# Shaping a minibinder against a neocarzinostatin family protein

The target, a neocarzinostatin family protein from Micromonosporaceae (possibly a single domain): MSLSRHFRRVLTAAVVMTATAVTTAAPAFAAAVIPLSWTASYAGAQAGGTATYTQDPFGITRTTTVKGVIKTGSGSGCFHAVIDAQGTSWTSPATCSGETAQSFLTTFQAVSIGRVPTVRLCSAAGTSACGTAVPLW

The starting design, a 64-residue minibinder: HYSEAEIREKILNLIRILARSLGQKVDPEVDRNIHDWLEENYEKYSPEQRLTLARMGEAAEAAA

The two are predicted to dock like this:
Amino acid sequence: MSLSRHFRRVLTAAVVMTATAVTTAAPAFAAAVIPLSWTASYAGAQAGGTATYTQDPFGITRTTTVKGVIKTGSGSGCFHAVIDAQGTSWTSPATCSGETAQSFLTTFQAVSIGRVPTVRLCSAAGTSACGTAVPLW
Amino acid sequence: HYSEAEIREKILNLIRILARSLGQKVDPEVDRNIHDWLEENYEKYSPEQRLTLARMGEAAEAAA
């Protein structure tokens, strides 16, 4: 009688199933993305934070999470961050002079091809004016 | 069933439809960039993945 022969058959079947699962993986589509640090400024105010994205399994779209903080610094009035995601825009809550620095968080989807999504710091009043757009990828 | 040319075209259409749905105008320059992107990336897909993408393109066309 041999207990090890029964044990070997079970282990062999498990190893084959595990090896088959490994060979179906397509690593070209798994995106390990290092967070991008970004900074934006306008009229004495600053904003900064991170942007992190993941790709869909085919690498065609990116889901991007942007975290940031607005500090008015020497700026006067109210400021907000504006994200341009390929024709869709998102605007943060405003932070005004004398207020505690305000944080924001948003998530959006964009195609991997085409215009790179950007963030900019803008005046939240009157004629909306902005600093230089900063890439989020 | 599908030729390679048909598979590529269905994938291009998928990308065009996704770009439009996310707000990007697909003018000739963007369309050229889509073609170039697929040329660079097509070989990264397995044959099964290429067919999956082509079927997604057909479904996107039907929903559009």

The site consisted largely of target loops and the adjoining strands. In the binder's first helix, Ile15 lay against target Ile60, Ala19 against target Val111, and Leu22 against target Gln109 and Ala110. Gln24, in the following loop, hydrogen-bonded to the backbones of target Gln86 and Arg115. In the second helix, Trp37 covered target Gly59, Ile60 and Ile113, while Tyr45, Gln49 and Leu53, further along the binder, gathered around target Phe58.

Nothing was assayed: all structures and effects on binding were predicted by a model. Each candidate was made from, and compared with, the best design so far, called the working design. Residues belong to the binder unless marked as the target's.

## Candidate 1

The mutations p.Leu18Ser and p.Leu53Tyr together ranked far worse than the starting design. Leu18, in the first helix, had only grazed target Ile60 and Val111, whereas Leu53, in the third, had rested on target Phe58. A bulkier, more polar tyrosine may have fitted poorly there, but no reliable binding arrangement emerged to show this.

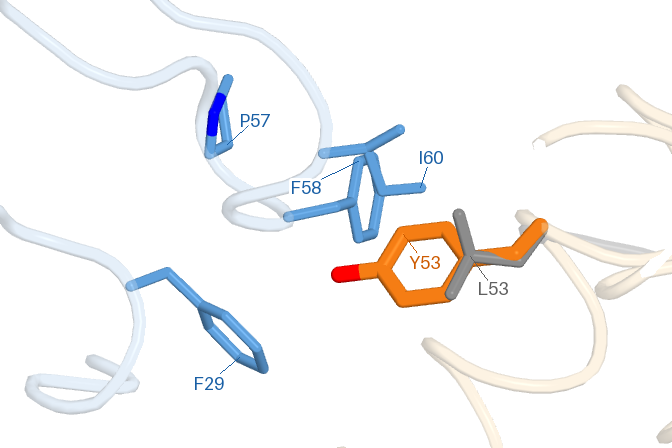
Mutation p.Leu53Tyr on the earlier pose, with the old side chain gray, the new orange, and target Phe29, Pro57, Phe58 and Ile60 blue. Here and below, any dashes link polar atoms that lie close in one sampled model; the text goes by what most predictions agree on, which may be fewer bonds.

## Candidate 2

Combining p.Leu18Phe with p.Lys44Ile was expected to reduce affinity greatly. Lys44, in the second helix, had leaned on target Phe29, a contact that a shorter, branched isoleucine might not reproduce. The candidate could not be placed with confidence, so the larger ring at position 18 was equally suspect.

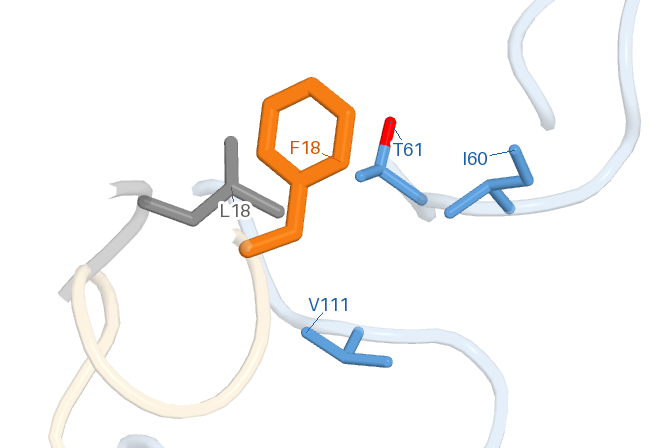
Mutation p.Leu18Phe beside target Ile60, Thr61 and Val111.

## Candidate 3

With p.Leu14Ala and p.Leu18Phe, the modelled interface deteriorated sharply. Both first-helix leucines had only brushed target Ile60, with Leu18 also near target Val111. Such light contacts did not explain why a dependable complex was no longer found.

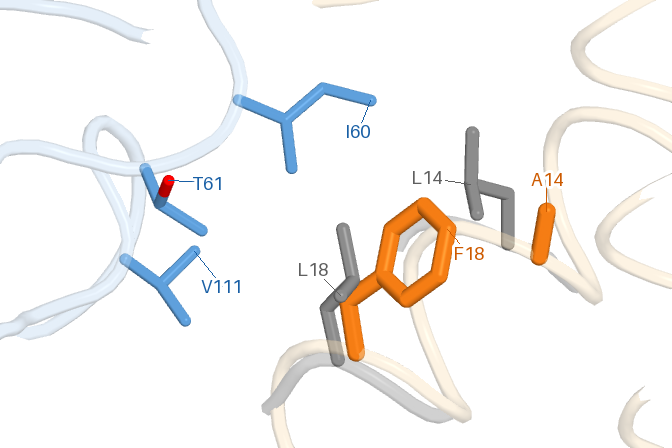
Mutations p.Leu14Ala and p.Leu18Phe near target Ile60, Thr61 and Val111.

## Candidate 4

The candidate carrying p.Leu22Arg and p.Lys44Asn ranked much worse. Arginine put a charge where leucine had met target Gln109 and Ala110, and asparagine shortened the side chain that had reached target Phe29. Either could have cost nonpolar packing, although the new contacts remained uncertain.

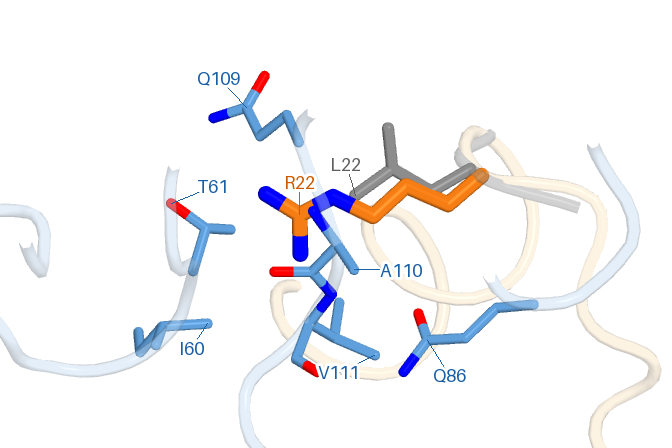
Mutation p.Leu22Arg on the earlier pose, near target Gln109, Ala110 and Val111.

## Candidate 5

Introducing p.Gln24Met and p.Trp37Ser was expected to reduce affinity substantially. Methionine lacks the amide that had bonded to the backbone of target Arg115, and serine is too small to span target Gly59, Ile60 and Ile113 as tryptophan had. Both losses were plausible causes, with no trustworthy complex to distinguish them.

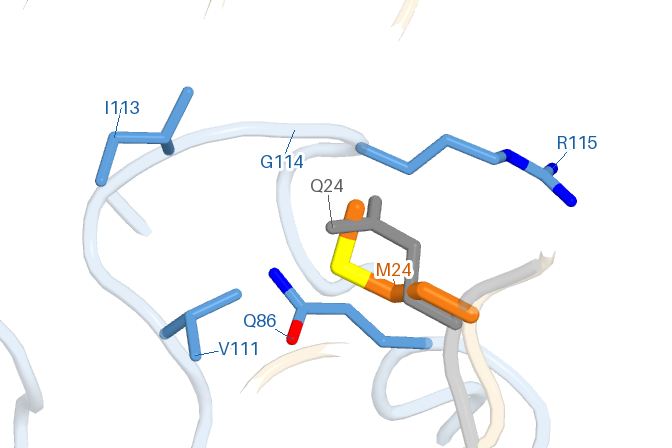
Mutation p.Gln24Met on the earlier pose, among target Gln86, Gly114 and Arg115.

## Candidate 6

The pair p.Leu18Pro and p.Gln49Phe ranked far worse, and the binder's position became uncertain. Proline cannot donate a backbone hydrogen bond and may have distorted the first helix. Whether phenylalanine could replace third-helix Gln49 against target Phe58 was left unresolved.

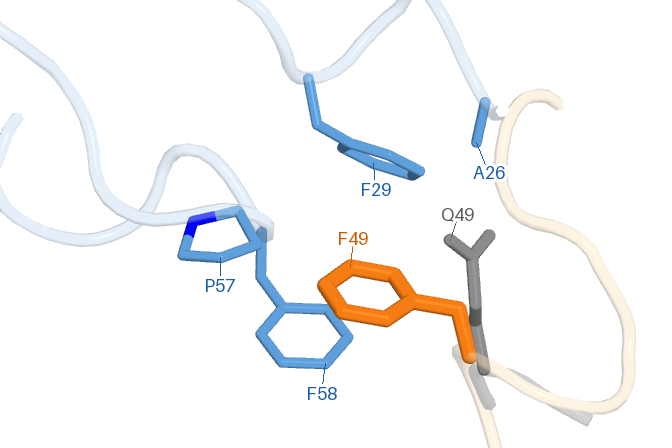
Mutation p.Gln49Phe on the earlier pose, near target Phe29, Pro57 and Phe58.

## Candidate 7

With p.Ala19Tyr and p.Leu22Asn, the design ranked worse. Tyr19 kept the contact with target Val111, reached target Gln86 and hydrogen-bonded to the backbone of target Arg115. Asn22 traded packing against target Gln109 and Ala110 for a hydrogen bond to target Gln86.

The binder shifted, and Gln24 lost its bond to target Arg115 and its backbone-to-backbone bond with target Gln86, though it bonded anew to that backbone. The added polar contacts apparently did not repay what was displaced.

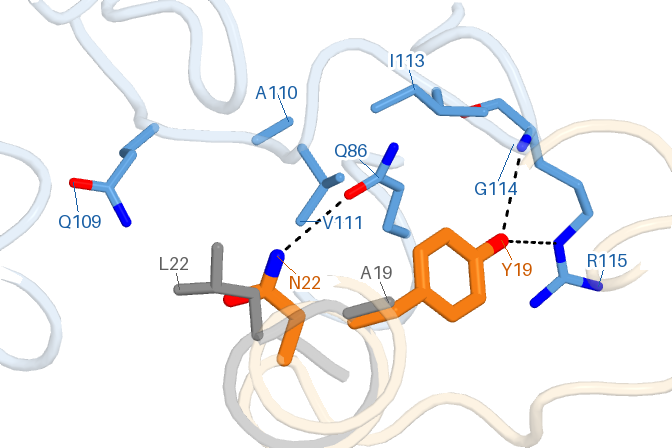
Mutations p.Ala19Tyr and p.Leu22Asn near target Gln86, Val111 and Arg115, with the old binder overlaid on the new pose.

## Candidate 8

After p.Leu18Glu and p.Tyr45Gln, the modelled interface deteriorated severely, leaving no convincing arrangement. The loop residue Tyr45 had lain against target Phe29 and Phe58 and hydrogen-bonded to the latter's backbone. Losing its ring may have mattered, as may placing a negative charge near the nonpolar target Ile60 and Val111. The starting sequence remained the working design.

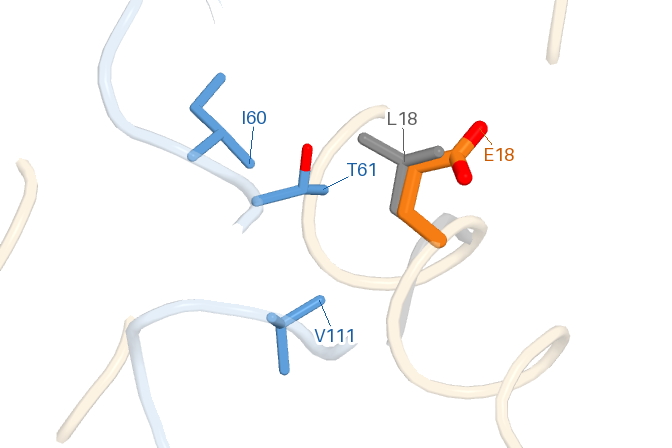
Mutation p.Leu18Glu on the earlier pose, beside target Ile60, Thr61 and Val111.

## Candidate 9

Combining p.Val30Ile with p.Glu48Ser was expected to enhance affinity greatly. Val30, in the second helix, had made no lasting contact, but isoleucine, larger by one carbon, reached target Gly114 and Arg115. Glycine leaves its backbone accessible and arginine has a hydrocarbon stem, so both can accept nonpolar packing.

Position 48, in the third helix, had no stable target contact before or after. Ile30 thus offered the more visible explanation, although the mutations were not tested separately. Both entered the working design.

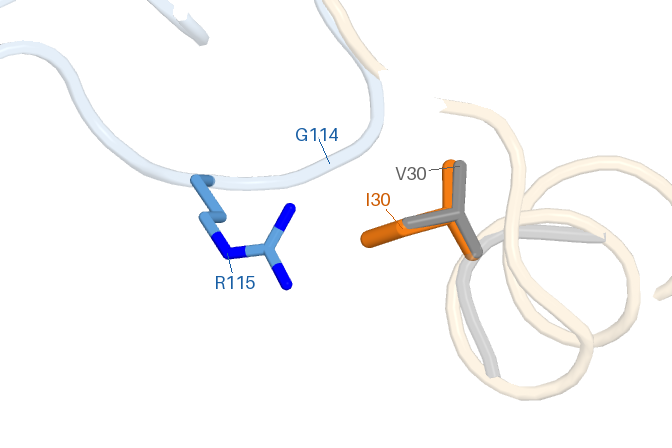
Mutation p.Val30Ile beside target Gly114 and Arg115, with the old binder overlaid on the new pose.

## Candidate 10

The mutations p.Ala19Met and p.Asn33Tyr ranked far worse than the new working design. Ala19 had sat against target Val111, and second-helix Asn33 had skimmed target Ile113. Enlarging both may have crowded this stretch of the target, but no reliable structure supported that inference.

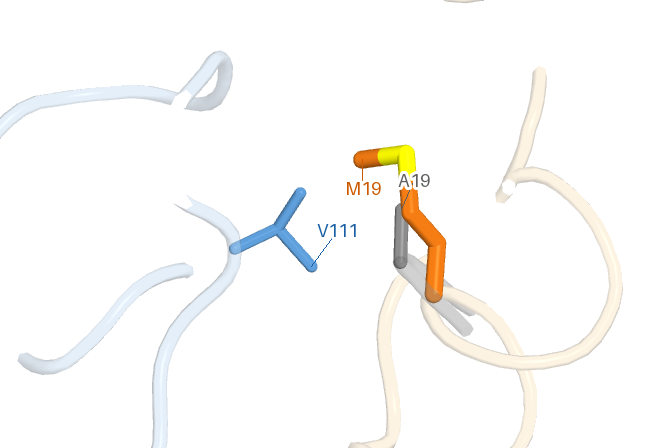
Mutation p.Ala19Met beside target Val111.

## Candidate 11

With p.Leu22Thr and p.Thr52Ala, the modelled interface deteriorated markedly. The shorter Thr22 met target Val111 instead of target Gln109 and Ala110, and Ala19 lost its own contact with that valine. In the third helix, Ala52 gave up a faint contact with target Phe58. The rearranged first-helix packing seemed the likelier cause.

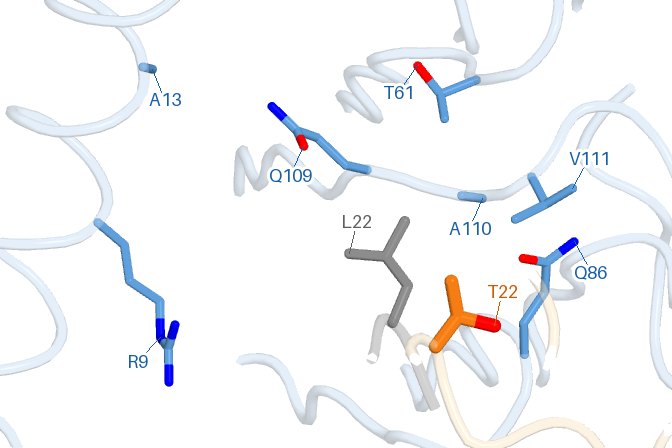
Mutation p.Leu22Thr near target Gln109, Ala110 and Val111.

## Candidate 12

Introducing p.Gly23Ser and p.Gln49Met was expected to reduce affinity greatly, and the binder could not be confidently located. Gly23 had grazed target Gln86 and Gly87, and serine may have restricted its loop. In the working design, Gln49 both touched target Phe58 and hydrogen-bonded to the backbone of target Ala26, a bond that methionine's side chain could not replace.

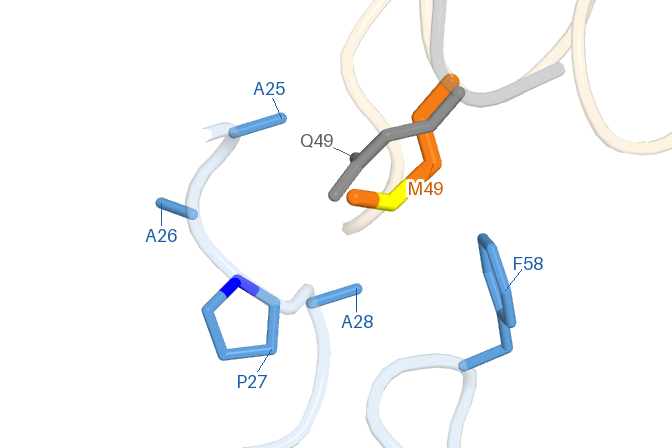
Mutation p.Gln49Met near target Ala26 and Phe58.

## Candidate 13

The candidate bearing p.Leu22Met and p.Trp37Thr ranked much worse. Threonine removed the broad ring that now covered target Phe29 as well as target Gly59, Ile60 and Ile113, while methionine offered target Gln109 and Ala110 a more flexible partner. No credible complex emerged. As in candidate 5, the result was consistent with a need for bulk at position 37.

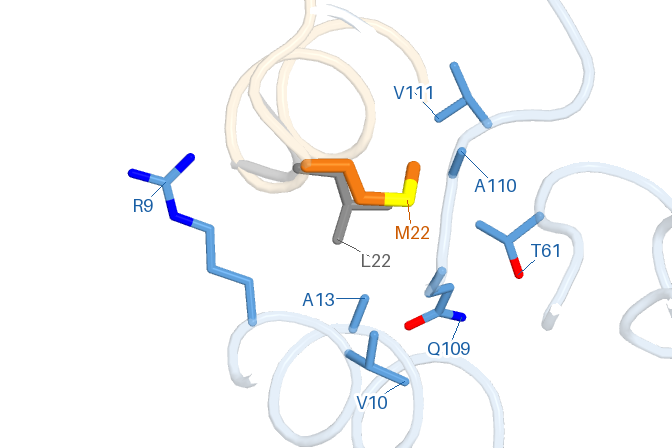
Mutation p.Leu22Met on the earlier pose, near target Gln109, Ala110 and Val111.

## Candidate 14

The pair p.Leu18Arg and p.Trp37Phe ranked about level with the working design and was not kept. Phe37 still covered target Gly59, Ile60 and Ile113, although both it and Lys44 lost target Phe29, and Gln24 lost a bond to the backbone of target Ile113. Arg18 merely brushed target Ile60, Thr61 and Val111. A smaller ring apparently preserved the central packing, and leucine was not indispensable at position 18.

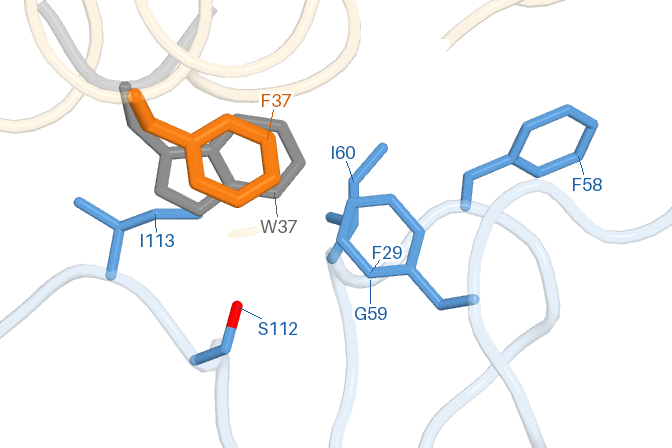
Mutation p.Trp37Phe among target Phe29, Gly59, Ile60 and Ile113.

## Candidate 15

After p.Ile34Leu and p.Lys44Trp, the modelled interface deteriorated sharply. Second-helix Leu34 retained isoleucine's contact with target Ile113, but Trp44 found no steady partner. Target Phe29 lost its contacts with binder positions 37, 41 and 44, and Gln24 lost its bond to target Ile113. Tryptophan may have disrupted the cluster around that phenylalanine, though Leu34 could also have contributed.

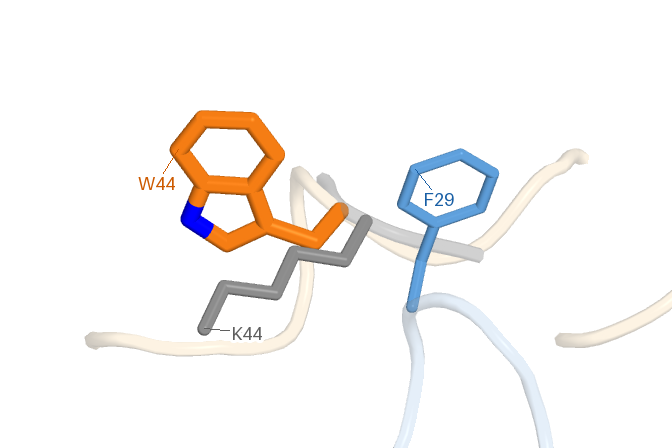
Mutation p.Lys44Trp with target Phe29.

## Candidate 16

Together, p.Ala19Leu and p.Ile34Val were expected to reduce affinity substantially. Leu19 still met target Val111, but the shorter Val34 scarcely reached target Ile113. Leu22 lost target Gln109, Ile30 lost target Gly114, and Gln24 lost its bond to target Ile113. New packing of Ile15 against target Ile113 and Gln24 against target Arg115 apparently did not compensate.

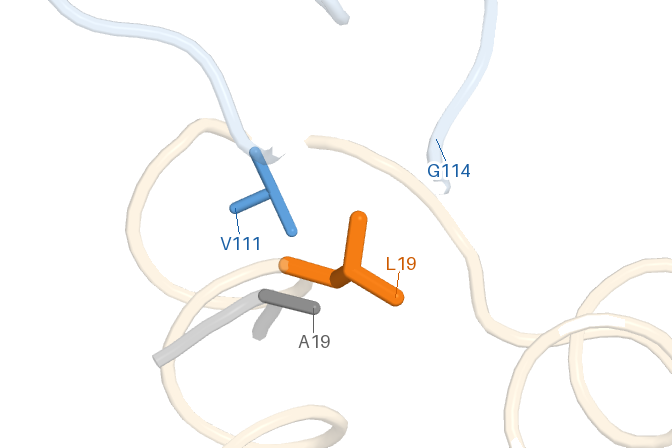
Mutation p.Ala19Leu near target Val111 and Gly114.

## Candidate 17

With p.Ile15Val and p.Gly23Asp, the design ranked worse. Val15 kept target Ile60, and Asp23 only skirted target Gln86, Gly87 and Thr88, but the binder shifted. Gln24 exchanged its bonds to the backbones of target Ile113 and Arg115 for bonds to target Gln86 and Val111, and Ile34 left target Ile113. The cost seemed to arise beyond the mutated side chains.

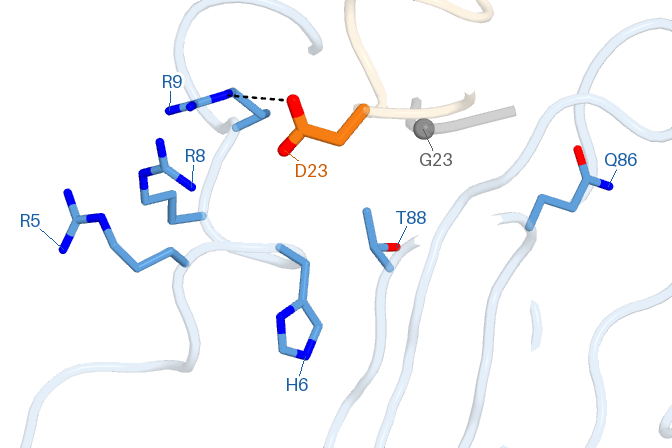
Mutation p.Gly23Asp near target Gln86 and Thr88.

## Candidate 18

The mutations p.Trp37Phe and p.Ser46Thr ranked better, and both joined the working design. Phe37 again kept target Gly59, Ile60 and Ile113 while releasing target Phe29. Loop position 46 had no lasting target contact in either form. As the binder shifted, Gln24 settled against target Val111 and lost its hydrogen bond to the backbone of target Ile113, while Asn33 gained one.

Since p.Trp37Phe had brought no net gain alongside p.Leu18Arg, the accompanying mutation appeared to matter, and phenylalanine alone could not be credited.

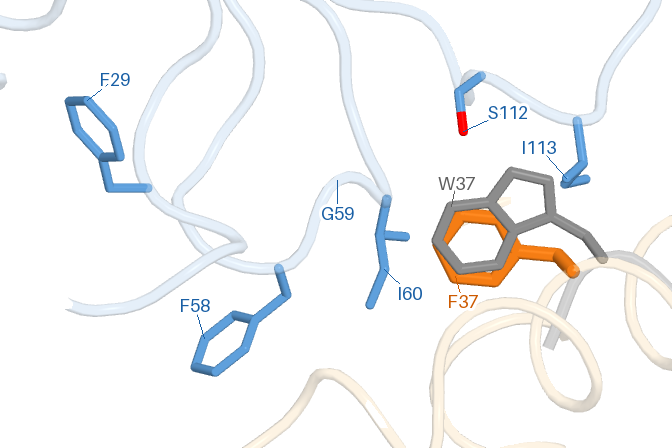
Mutation p.Trp37Phe with target Phe29, Gly59, Ile60 and Ile113.

## The final design and the target's preferences

Candidate 18 was the best overall and ranked far better than the start, with a confidently predicted interface. It carried p.Val30Ile, p.Trp37Phe, p.Ser46Thr and p.Glu48Ser.

Its sequence: HYSEAEIREKILNLIRILARSLGQKVDPEIDRNIHDFLEENYEKYTPSQRLTLARMGEAAEAAA

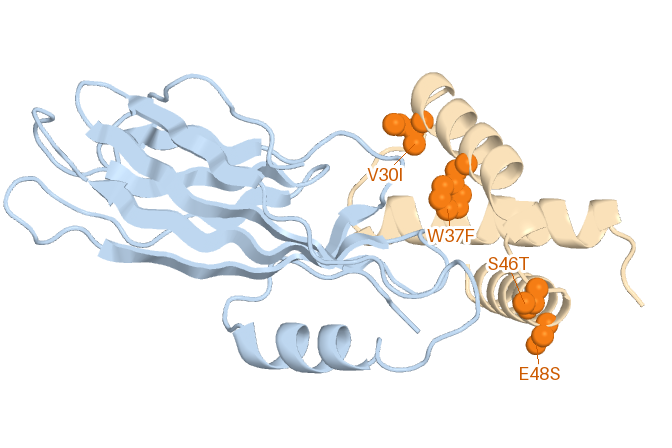
The final complex, with the target pale blue, the binder pale orange and side chains differing from the start as orange spheres.

The predictions favored closely fitted nonpolar side chains: Ile15 against target Ile60, a small Ala19 against target Val111, Leu22 against target Gln109 and Ala110, and isoleucines at 30 and 34 along target Ile113 to Arg115. They also favored an aromatic ring at 37, bridging target Ile60 and Ile113, with Tyr45, Gln49 and Leu53 retained around target Phe58.

Polar groups completed the modelled interface. Gln24 bonded to the backbones of target Gln86 and Arg115, Asn33 to that of target Ile113, and Tyr45 to that of target Phe58. The acidic Asp27 and Glu29 formed salt bridges with target Arg115.

The predictions disfavored candidates that enlarged Ala19, replaced Leu22, Gly23, Ile34 or Lys44, or put a small polar residue at 37. Because every mutation came with a partner, these preferences were inferred from pairs rather than established position by position.